The surface we are looking at belongs to an SMI1/KNR4 family protein from Bacteroidales. It is a broad patch of helices, short strands and loops, with aromatic and aliphatic side chains in the middle and polar ones toward the rim. A helical minibinder of 92 residues covered it, with its fifth helix lying across the middle.

Here is the target: MEQSIPNLFEIVYSNVGGTKYNVEEQKYMDFIPGFLLIHIDEWISHYRKLAQITNNIYFPILCNYSSDYIAMNGLTGEICEIFHDEESIGVLFKDSNHFFKTLVANYKNNVYFLDDDGYLDYDEDKEYEVASQLNPDVAYWKI

And here is the starting binder: MENIINFLKNELKNLRADNDPEDKDLIELLEKVLSFFEEMDKKKDELSFEEIEKKFAKFLYRDEIKELMKKNPFQTLFIMTVVIVQLYLSFQ

Predicted structure:
């Protein structure tokens, strides 16, 4: 990947965080509780793994070390959770915009916080309250 | 190219339906990226992958585009990752 594709990714990375430092800092904290933002160097590997697991096209966003995913359904645009040990796929958000807006709202409303050991944790009741308000058409969040 | 264009159109449709003024810069970015790929699609029989990639790199280096990408960095990162990977896969 020393050719055209790495160059395009480098251009995007240099602008989206203002520095390549943002990509490397991701390894020191979860992006949301229990999930890491997928590094660009591993994105295609995860993309192909999701295709094998689901027999469908998914665009990976977040993963954990157990090969669970938060990913966009490539046909519908819905943001889904995909657990390695579950047959069903949960729809969490209607589209990527609702996903990222809910993420920001969770941080602003202290849904996410650091626990006593310094790990990112969350308040499930608050998460459902914030997410259901922002995503009223998504059954997953209905209390 | 069709996969990229459809992806961008769907993202724009969803953003426009929300009608959120905070999305203005992201909508502008995606409109410009969509316009770029629509132009490339008109010339797809005449251009190699390498030529399209070079043109897209020049597009991304424009100061206007750089500033728009900074406004919504995580959304931009995800959307551009999908676009770039789909571009690569279209020419395999």
């Amino acid at each position: 990947m020393e050719q055209s594709i790495p160059n395009l990714f480098e251009i995007v990375y240099s602008n989206v965080g203002g520095t390549k430092y943002n990509v490397e800092e991701q390894k020191y904290m979860d992006f949301i509780p229990g999930f890491l933002l997928i590094h660009i160097d591993e994105w295609i590997s995860h993309y192909r793994k999701l295709a094998q697991i689901t027999n469908n096209i998914y665009f990976p966003i977040l993963c954990n070390y157990s090969s669970d995913y938060i990913a966009m359904n490539g046909l519908t645009g819905e943001i889904c959770e995909i657990f390695h040990d579950e047959e069903s796929i949960g729809v969490l958000f209607k589209d990527s915009n609702h996903f990222f807006k809910t993420l920001v709202a969770n941080y602003k409303n202290n849904v996410y916080f650091l626990d006593d050991d310094g790990y990112l944790d969350y308040d499930e009741d608050k998460e459902y309250e914030v997410a259901s308000q922002l995503n009223p058409d998504v059954a997953y969040w209905k209390i | 190219m069709e996969n990229i264009i459809n992806f961008l159109k769907n993202e724009l449709k969803n953003l426009r339906a929300d009608n959120d003024p905070e999305d203005k810069d992201l909508i502008e970015l995606l409109e410009k990226v969509l316009s770029f790929f629509e132009e490339m699609d008109k010339k797809k029989d005449e251009l190699s992958f390498e030529e399209i990639e070079k043109k897209f790199a020049k597009f991304l280096y424009r100061d206007e585009i750089k500033e728009l990408m900074k406004k919504n960095p995580f959304q931009t990162l995800f959307i551009m990752t999908v676009v770039i990977v789909q571009l690569y896969l279209s020419f395999q």

All structures and outcomes here came from a predictive model rather than measurement, and real binding may differ. Each variant was built on the best design up to that point, which I'll call the template, and compared with it. Edits always refer to binder residues.

D23H/L60V/Y88H, applied to the starting binder, yielded a looser predicted binder. In helix 2, D23 had made a hydrogen bond to the target's N97 and a salt bridge to its K101, while binder L60 and Y88 had rested on target I11 and I5. The variant could not be placed reliably, so I can't say what replaced those contacts or which edit mattered.

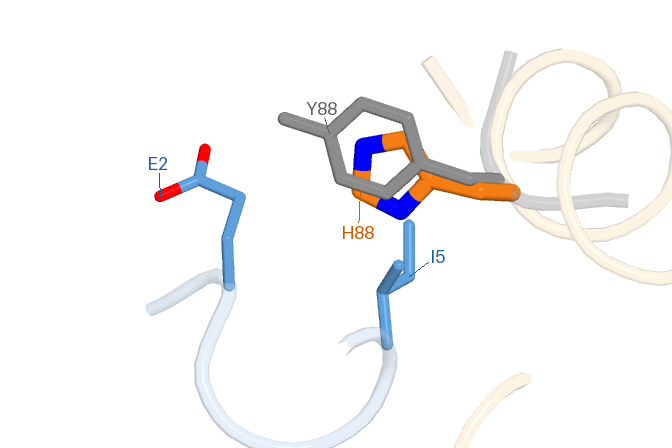
Y88H near target E2 and I5, with the old side chain gray, the new one orange and the target's residues blue. Dashes in these pictures mark polar contacts in a single prediction; the text goes by what most predictions agree on, which may be fewer bonds.

With D18F present, the binder's predicted hold tightened greatly. This loop position gave up a hydrogen bond to target N97 and laid a ring against target H98 and K101. A lysine has a long hydrocarbon stem beneath its charge, which plausibly suited the ring. Contacts shifted elsewhere too, including a new backbone hydrogen bond between binder L60 and target N15. This became the template.

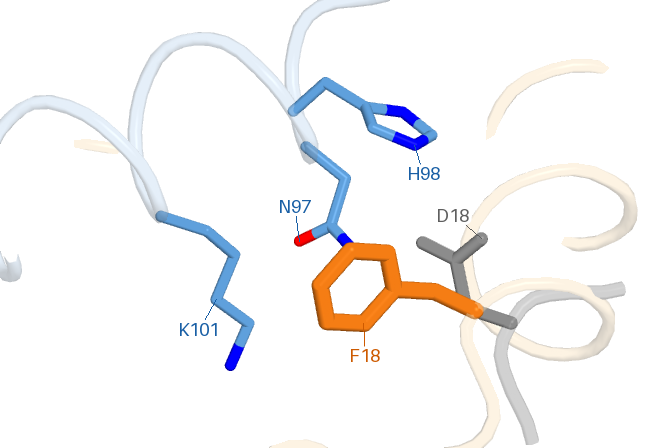
D18F with target N97, H98 and K101.

Computed for F18W/L60M/F74L was weaker binding. The tryptophan reached further, to target L134, and the methionine in helix 3 spread from target I11 onto L8 and V12. The smaller leucine in helix 5 still met target F31. Binder D20 lay less closely against target K101, but the contacts hardly explained the decline.

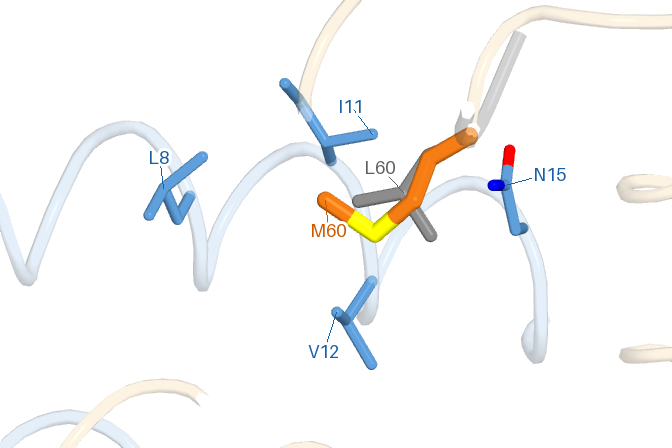
L60M with target L8, I11, V12 and N15.

The F49R/P73A substitutions were about neutral for predicted affinity. In helix 3, F49 had leaned on target S4, whereas arginine only grazed target M1. In helix 5, alanine drew back from target V16. Both contacts seemed dispensable, and the template stayed as it was.

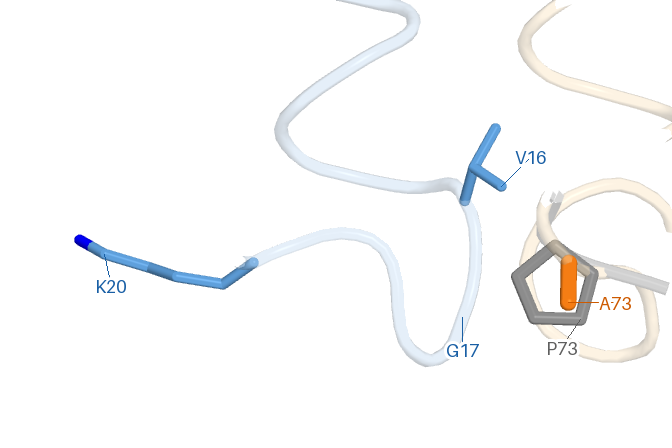
P73A with target V16, G17 and K20.

Binding was modelled for D20E/F49T/V85M, which hurt it badly. The loop glutamate kept the salt bridge to target K101 but fitted less closely, and threonine lost touch with the target. Methionine in helix 5 still met target W43, yet binder F78 came off target F59. Perhaps the longer side chain disturbed the seating of that helix.

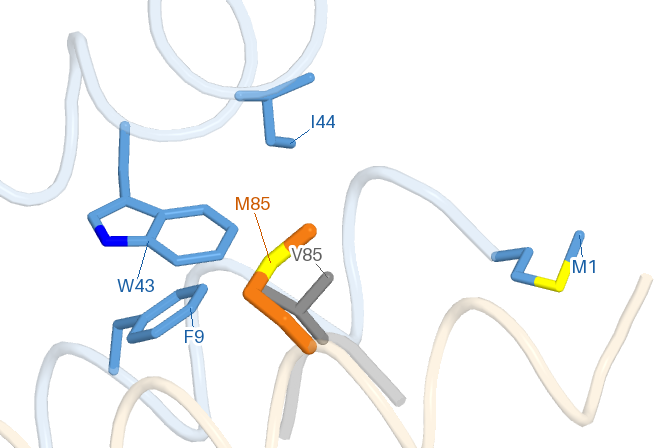
V85M with target M1, F9, W43 and I44.

Under D23A/L60K/F78Y, predicted affinity fell sharply, and the model found no arrangement it trusted. Alanine removed the acid that had paired with target K101, and lysine put a charge where leucine had met target I11. Tyrosine added a hydroxyl to a helix 5 ring that had nestled among target F59, I61, M72 and F100. Any of these could have been costly.

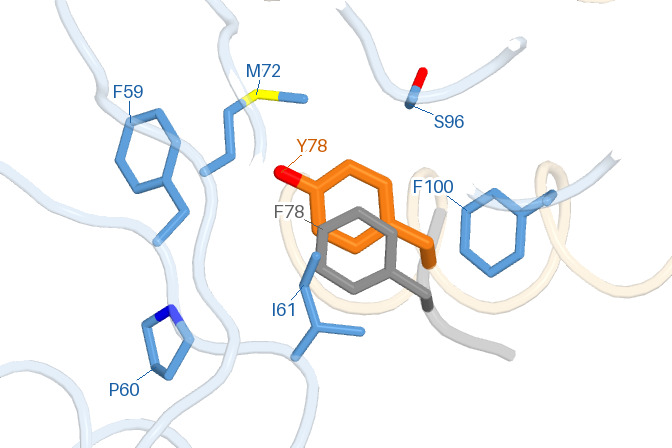
F78Y with target F59, P60, I61, M72, S96 and F100.

F74N/F78H/Y88Q, all in helix 5, yielded a much looser binder in the model. Asparagine lay against target F31 and F100, histidine lost target F59, and glutamine kept only I5 from the tyrosine's spread over the target's N-terminus. Trading aromatic rings for smaller, polar groups probably left these greasy surfaces poorly covered.

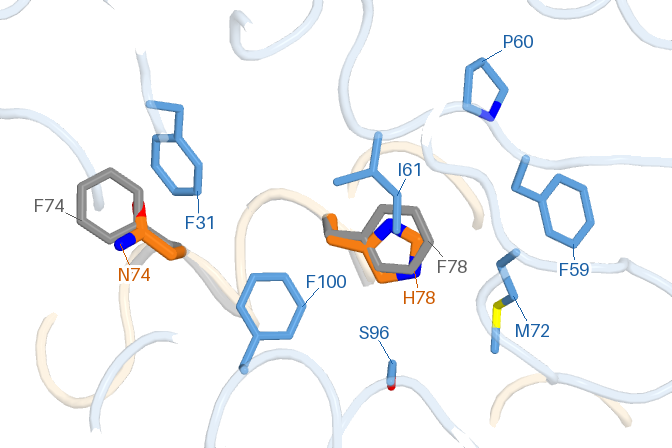
F78H and F74N with target F31, F59, I61, M72 and F100.

Once N14Q/K70R was introduced, the predicted hold loosened. Glutamine in helix 1 met target D95 as asparagine had, and arginine in helix 4 settled more fully on target N15. The visible loss was elsewhere, in the hydrogen bond from binder Q75 to target N97, so these conservative edits may have acted indirectly.

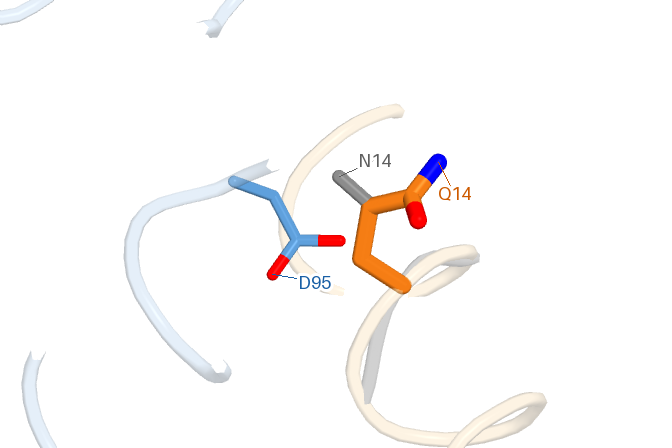
N14Q with target D95.

For M69K/F74Y/Q75K, the calculation gave far weaker binding. In helix 4, M69 had covered target V12, N15 and V16, while lysine merely brushed I11 and V12. Tyrosine added target L37, and K75 kept a hydrogen bond to target N97. Replacing a nonpolar cover with a charge was a plausible cost, though nothing isolated it.

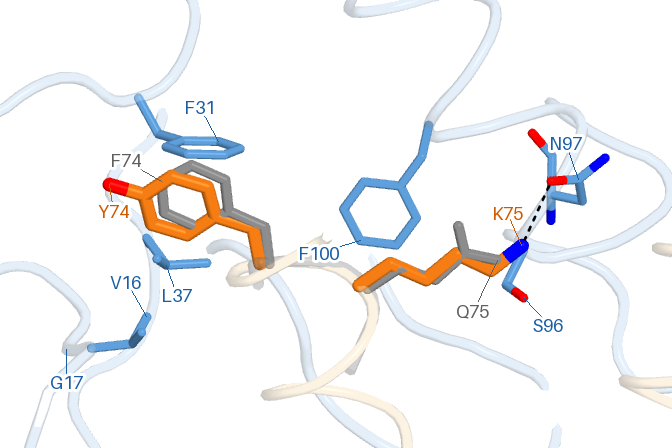
F74Y and Q75K with target F31, L37, S96, N97 and F100.

The E11R/E53K substitutions reduced predicted affinity. Both reversed a charge, and both removed a hydrogen bond to a serine: target S96 for E11 in helix 1, and target S4 for E53 in helix 3. The arginine lay on target M72 and the lysine stayed on target L8, which apparently did not compensate.

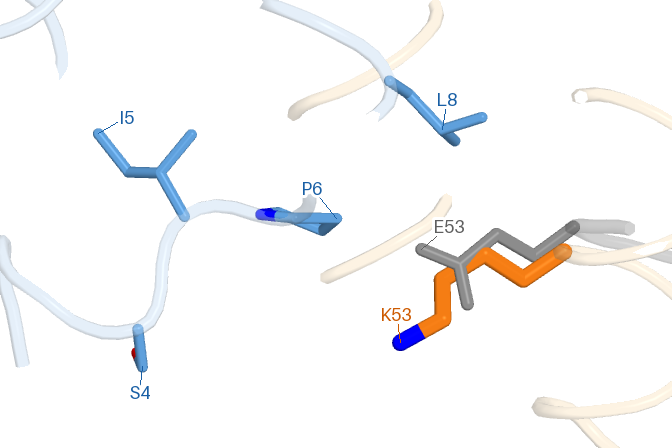
E53K with target S4, I5, P6 and L8.

We come to D20A/Y61L/L89I, which hurt computed binding. Alanine gave up the salt bridge to target K101. Leucine in helix 3 still met target I11, and isoleucine near the end of helix 5 kept target Y47 but lost M1. Binder F49 and E53 also left target S4, so the cost may have been spread over both edges.

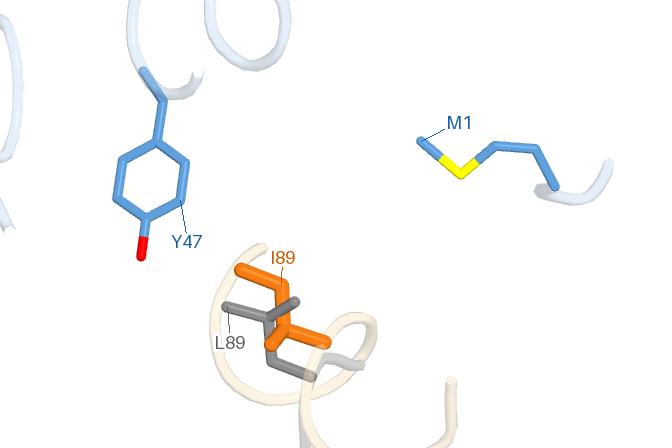
L89I with target M1 and Y47.

Under F7I/E53F/I84T, predicted affinity went down. Isoleucine in helix 1 reached target F59, and threonine in helix 5 kept the contacts with target L8 and F9. Phenylalanine lay on target I5 and L8 but could not hydrogen-bond to S4 as glutamate had. Several nonpolar contacts appeared elsewhere, so the contacts gave no clear explanation.

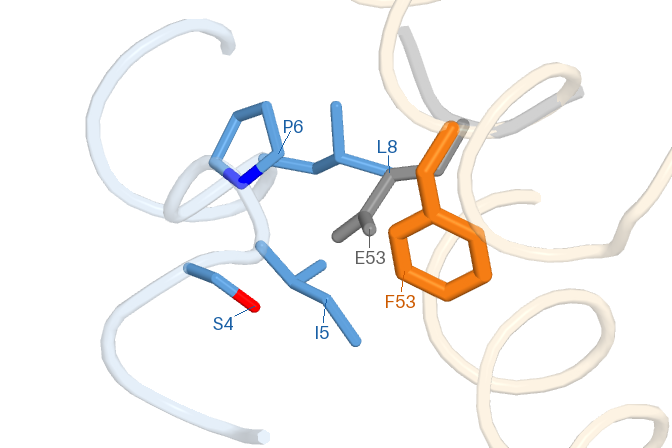
E53F with target S4, I5, P6 and L8.

N10R/T81D, applied to the template, yielded a tighter predicted binder. N10 in helix 1 had made no lasting contact. Arginine reached a target loop, hydrogen-bonding to the backbone of G74 and L75 and lying along T76 and G77. Exposed backbone carbonyls are natural partners for its guanidinium group. Aspartate in helix 5 kept target W43 and exchanged F9 for I40. The arginine was the easier gain to rationalize, but the edits were not separated, and both entered the template.

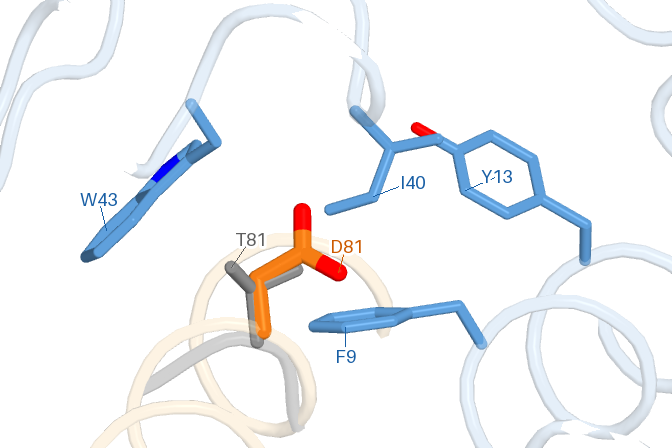
T81D with target F9, Y13, I40 and W43.

With P73E/F74I/M80V in helix 5, the modelled hold loosened. Glutamate moved onto target V16, isoleucine touched target F31 and F100, and valine retained target V12. Those contacts did not account for the result, although the branched isoleucine and valine are generally less comfortable in a helix than the residues they replaced.

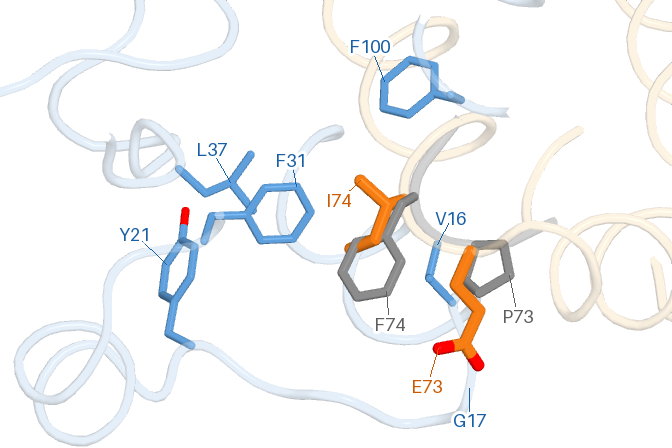
F74I and P73E with target V16, G17, Y21, F31, L37 and F100.

Computed for L15A/F74W/L77K was tighter binding. Alanine in helix 1 mostly withdrew from target N97. Where phenylalanine had touched only target F31, tryptophan also reached F100, L103, V104 and Y107, suggesting a hydrophobic hollow with room for its double ring. Lysine laid its stem along target Y13, V16 and L37 and hydrogen-bonded to the backbone of I38. Binder Q75 and D81 also gained hydrogen bonds, to target S96 and Y13. All three edits were carried forward.

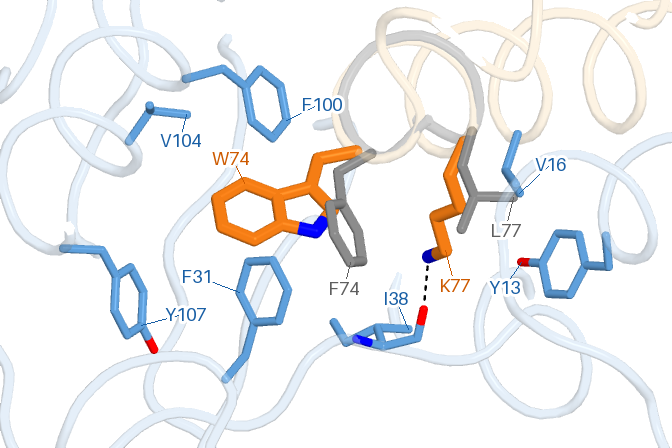
F74W and L77K with target Y13, V16, F31, I38, F100, V104 and Y107.

The E11D substitution reduced predicted affinity. Aspartate kept both the charge and the hydrogen bond to target S96, so the contacts alone did not tell us why. The side chain was one methylene shorter, and it may have made that bond with poorer geometry or supported helix 1 less well.

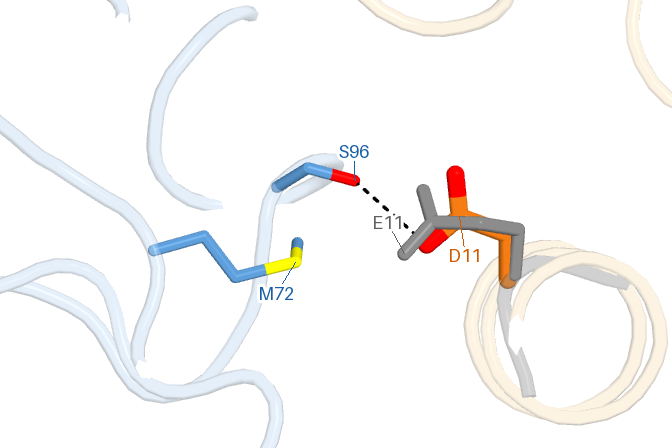
E11D with target M72 and S96.

Binding was evaluated for F18S/D23W/I84E, which helped it in the prediction. Serine abandoned the ring's contacts with target N97, H98 and K101, but tryptophan in helix 2 now covered N97 and K101 in place of the aspartate's polar bonds. Binder E22 took over from D20 in the salt bridge to K101. It looked as though the aromatic and acidic roles had simply changed hands. Glutamate in helix 5 kept target L8 and lost F9. This became the template.

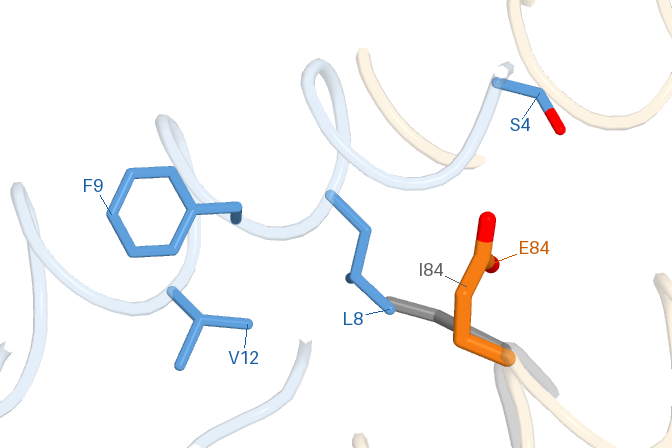
I84E with target S4, L8, F9 and V12.

Under W23M/Q75M/E84F, expected affinity dropped steeply. M23 scarcely reached target N97 and left K101, whose salt bridge passed from binder E22 back to D20. M75 still lay against target S96, N97 and F100 but lacked glutamine's hydrogen bonds. Phenylalanine shifted from target L8 to F9. Losing both the ring and the amide around N97 seemed the likeliest cause.

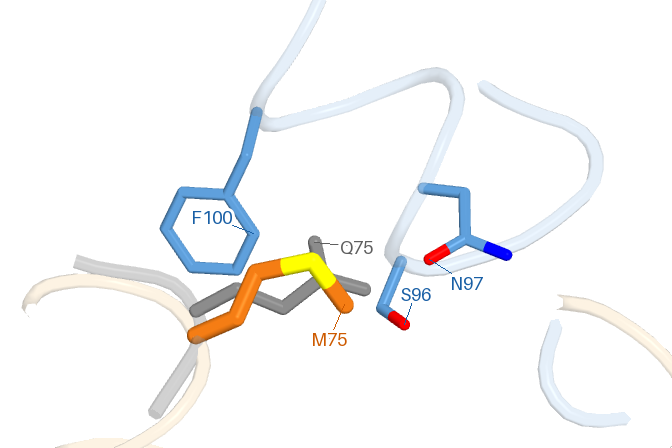
Q75M with target S96, N97 and F100.

F7Y/A15G/F49H yielded a looser predicted binder. Tyrosine stayed on target F59, glycine remained marginal at target N97, and histidine lost a faint contact with target S4. Again D20 replaced E22 as the binder's partner for target K101. Glycine may have made helix 1 less stable, but that is an inference.

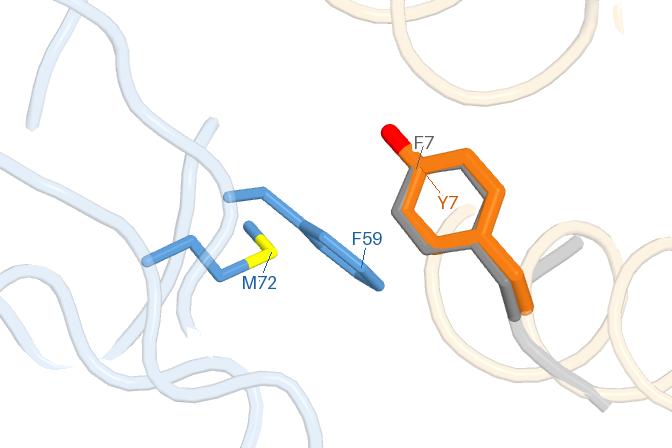
F7Y with target F59 and M72.

So the best design overall was the template that emerged from F18S/D23W/I84E. It carried N10R/L15A/D18S/D23W/F74W/L77K/T81D/I84E relative to the start, and it was predicted to bind far better, with a confidently modelled interface.

Here is its sequence: MENIINFLKRELKNARASNDPEWKDLIELLEKVLSFFEEMDKKKDELSFEEIEKKFAKFLYRDEIKELMKKNPWQTKFIMDVVEVQLYLSFQ

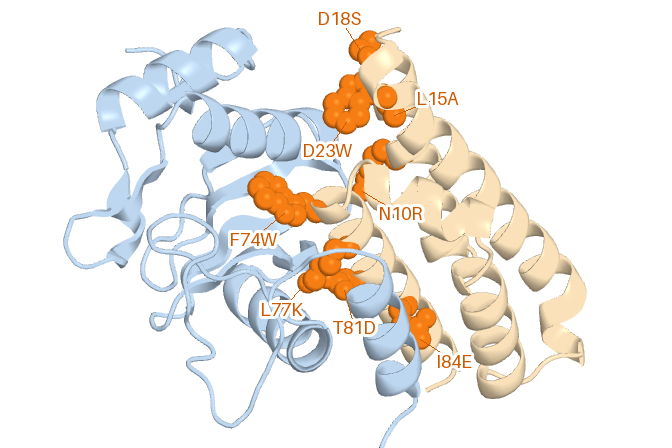
The whole final complex, with the target pale blue, the binder pale orange and the side chains that differ from the start as orange spheres.

What, then, did this target want? Most edits came in groups, so take these as patterns the predictions favored. Helix 5 carried the center. There they favored tryptophan at binder position 74, spanning target F31, F100, L103, V104 and Y107, and phenylalanine at 78, among target F59, I61, M72 and F100. Compact valines at 82 and 85 covered target W43, and L89 met target Y47. Charged residues were accommodated at binder positions 77, 81 and 84, with the lysine at 77 reaching a target backbone partner.

Around that center, the predictions favored arginine at binder position 10 for the target's G74 and L75 backbone, glutamate at 11 for target S96, and glutamine at 75 for target S96 and N97. Target K101 was best served by an aromatic ring and a nearby acid together, supplied in the end by binder W23 and E22.

The predictions disfavored shortening E11, and they went against every variant that made F78 more polar, put a smaller residue at 74, replaced Q75, or removed the ring beside target K101 without supplying another. Touching more of the target was often not enough. They favored nonpolar side chains that fitted the hollows, and polar ones long enough to reach a partner comfortably.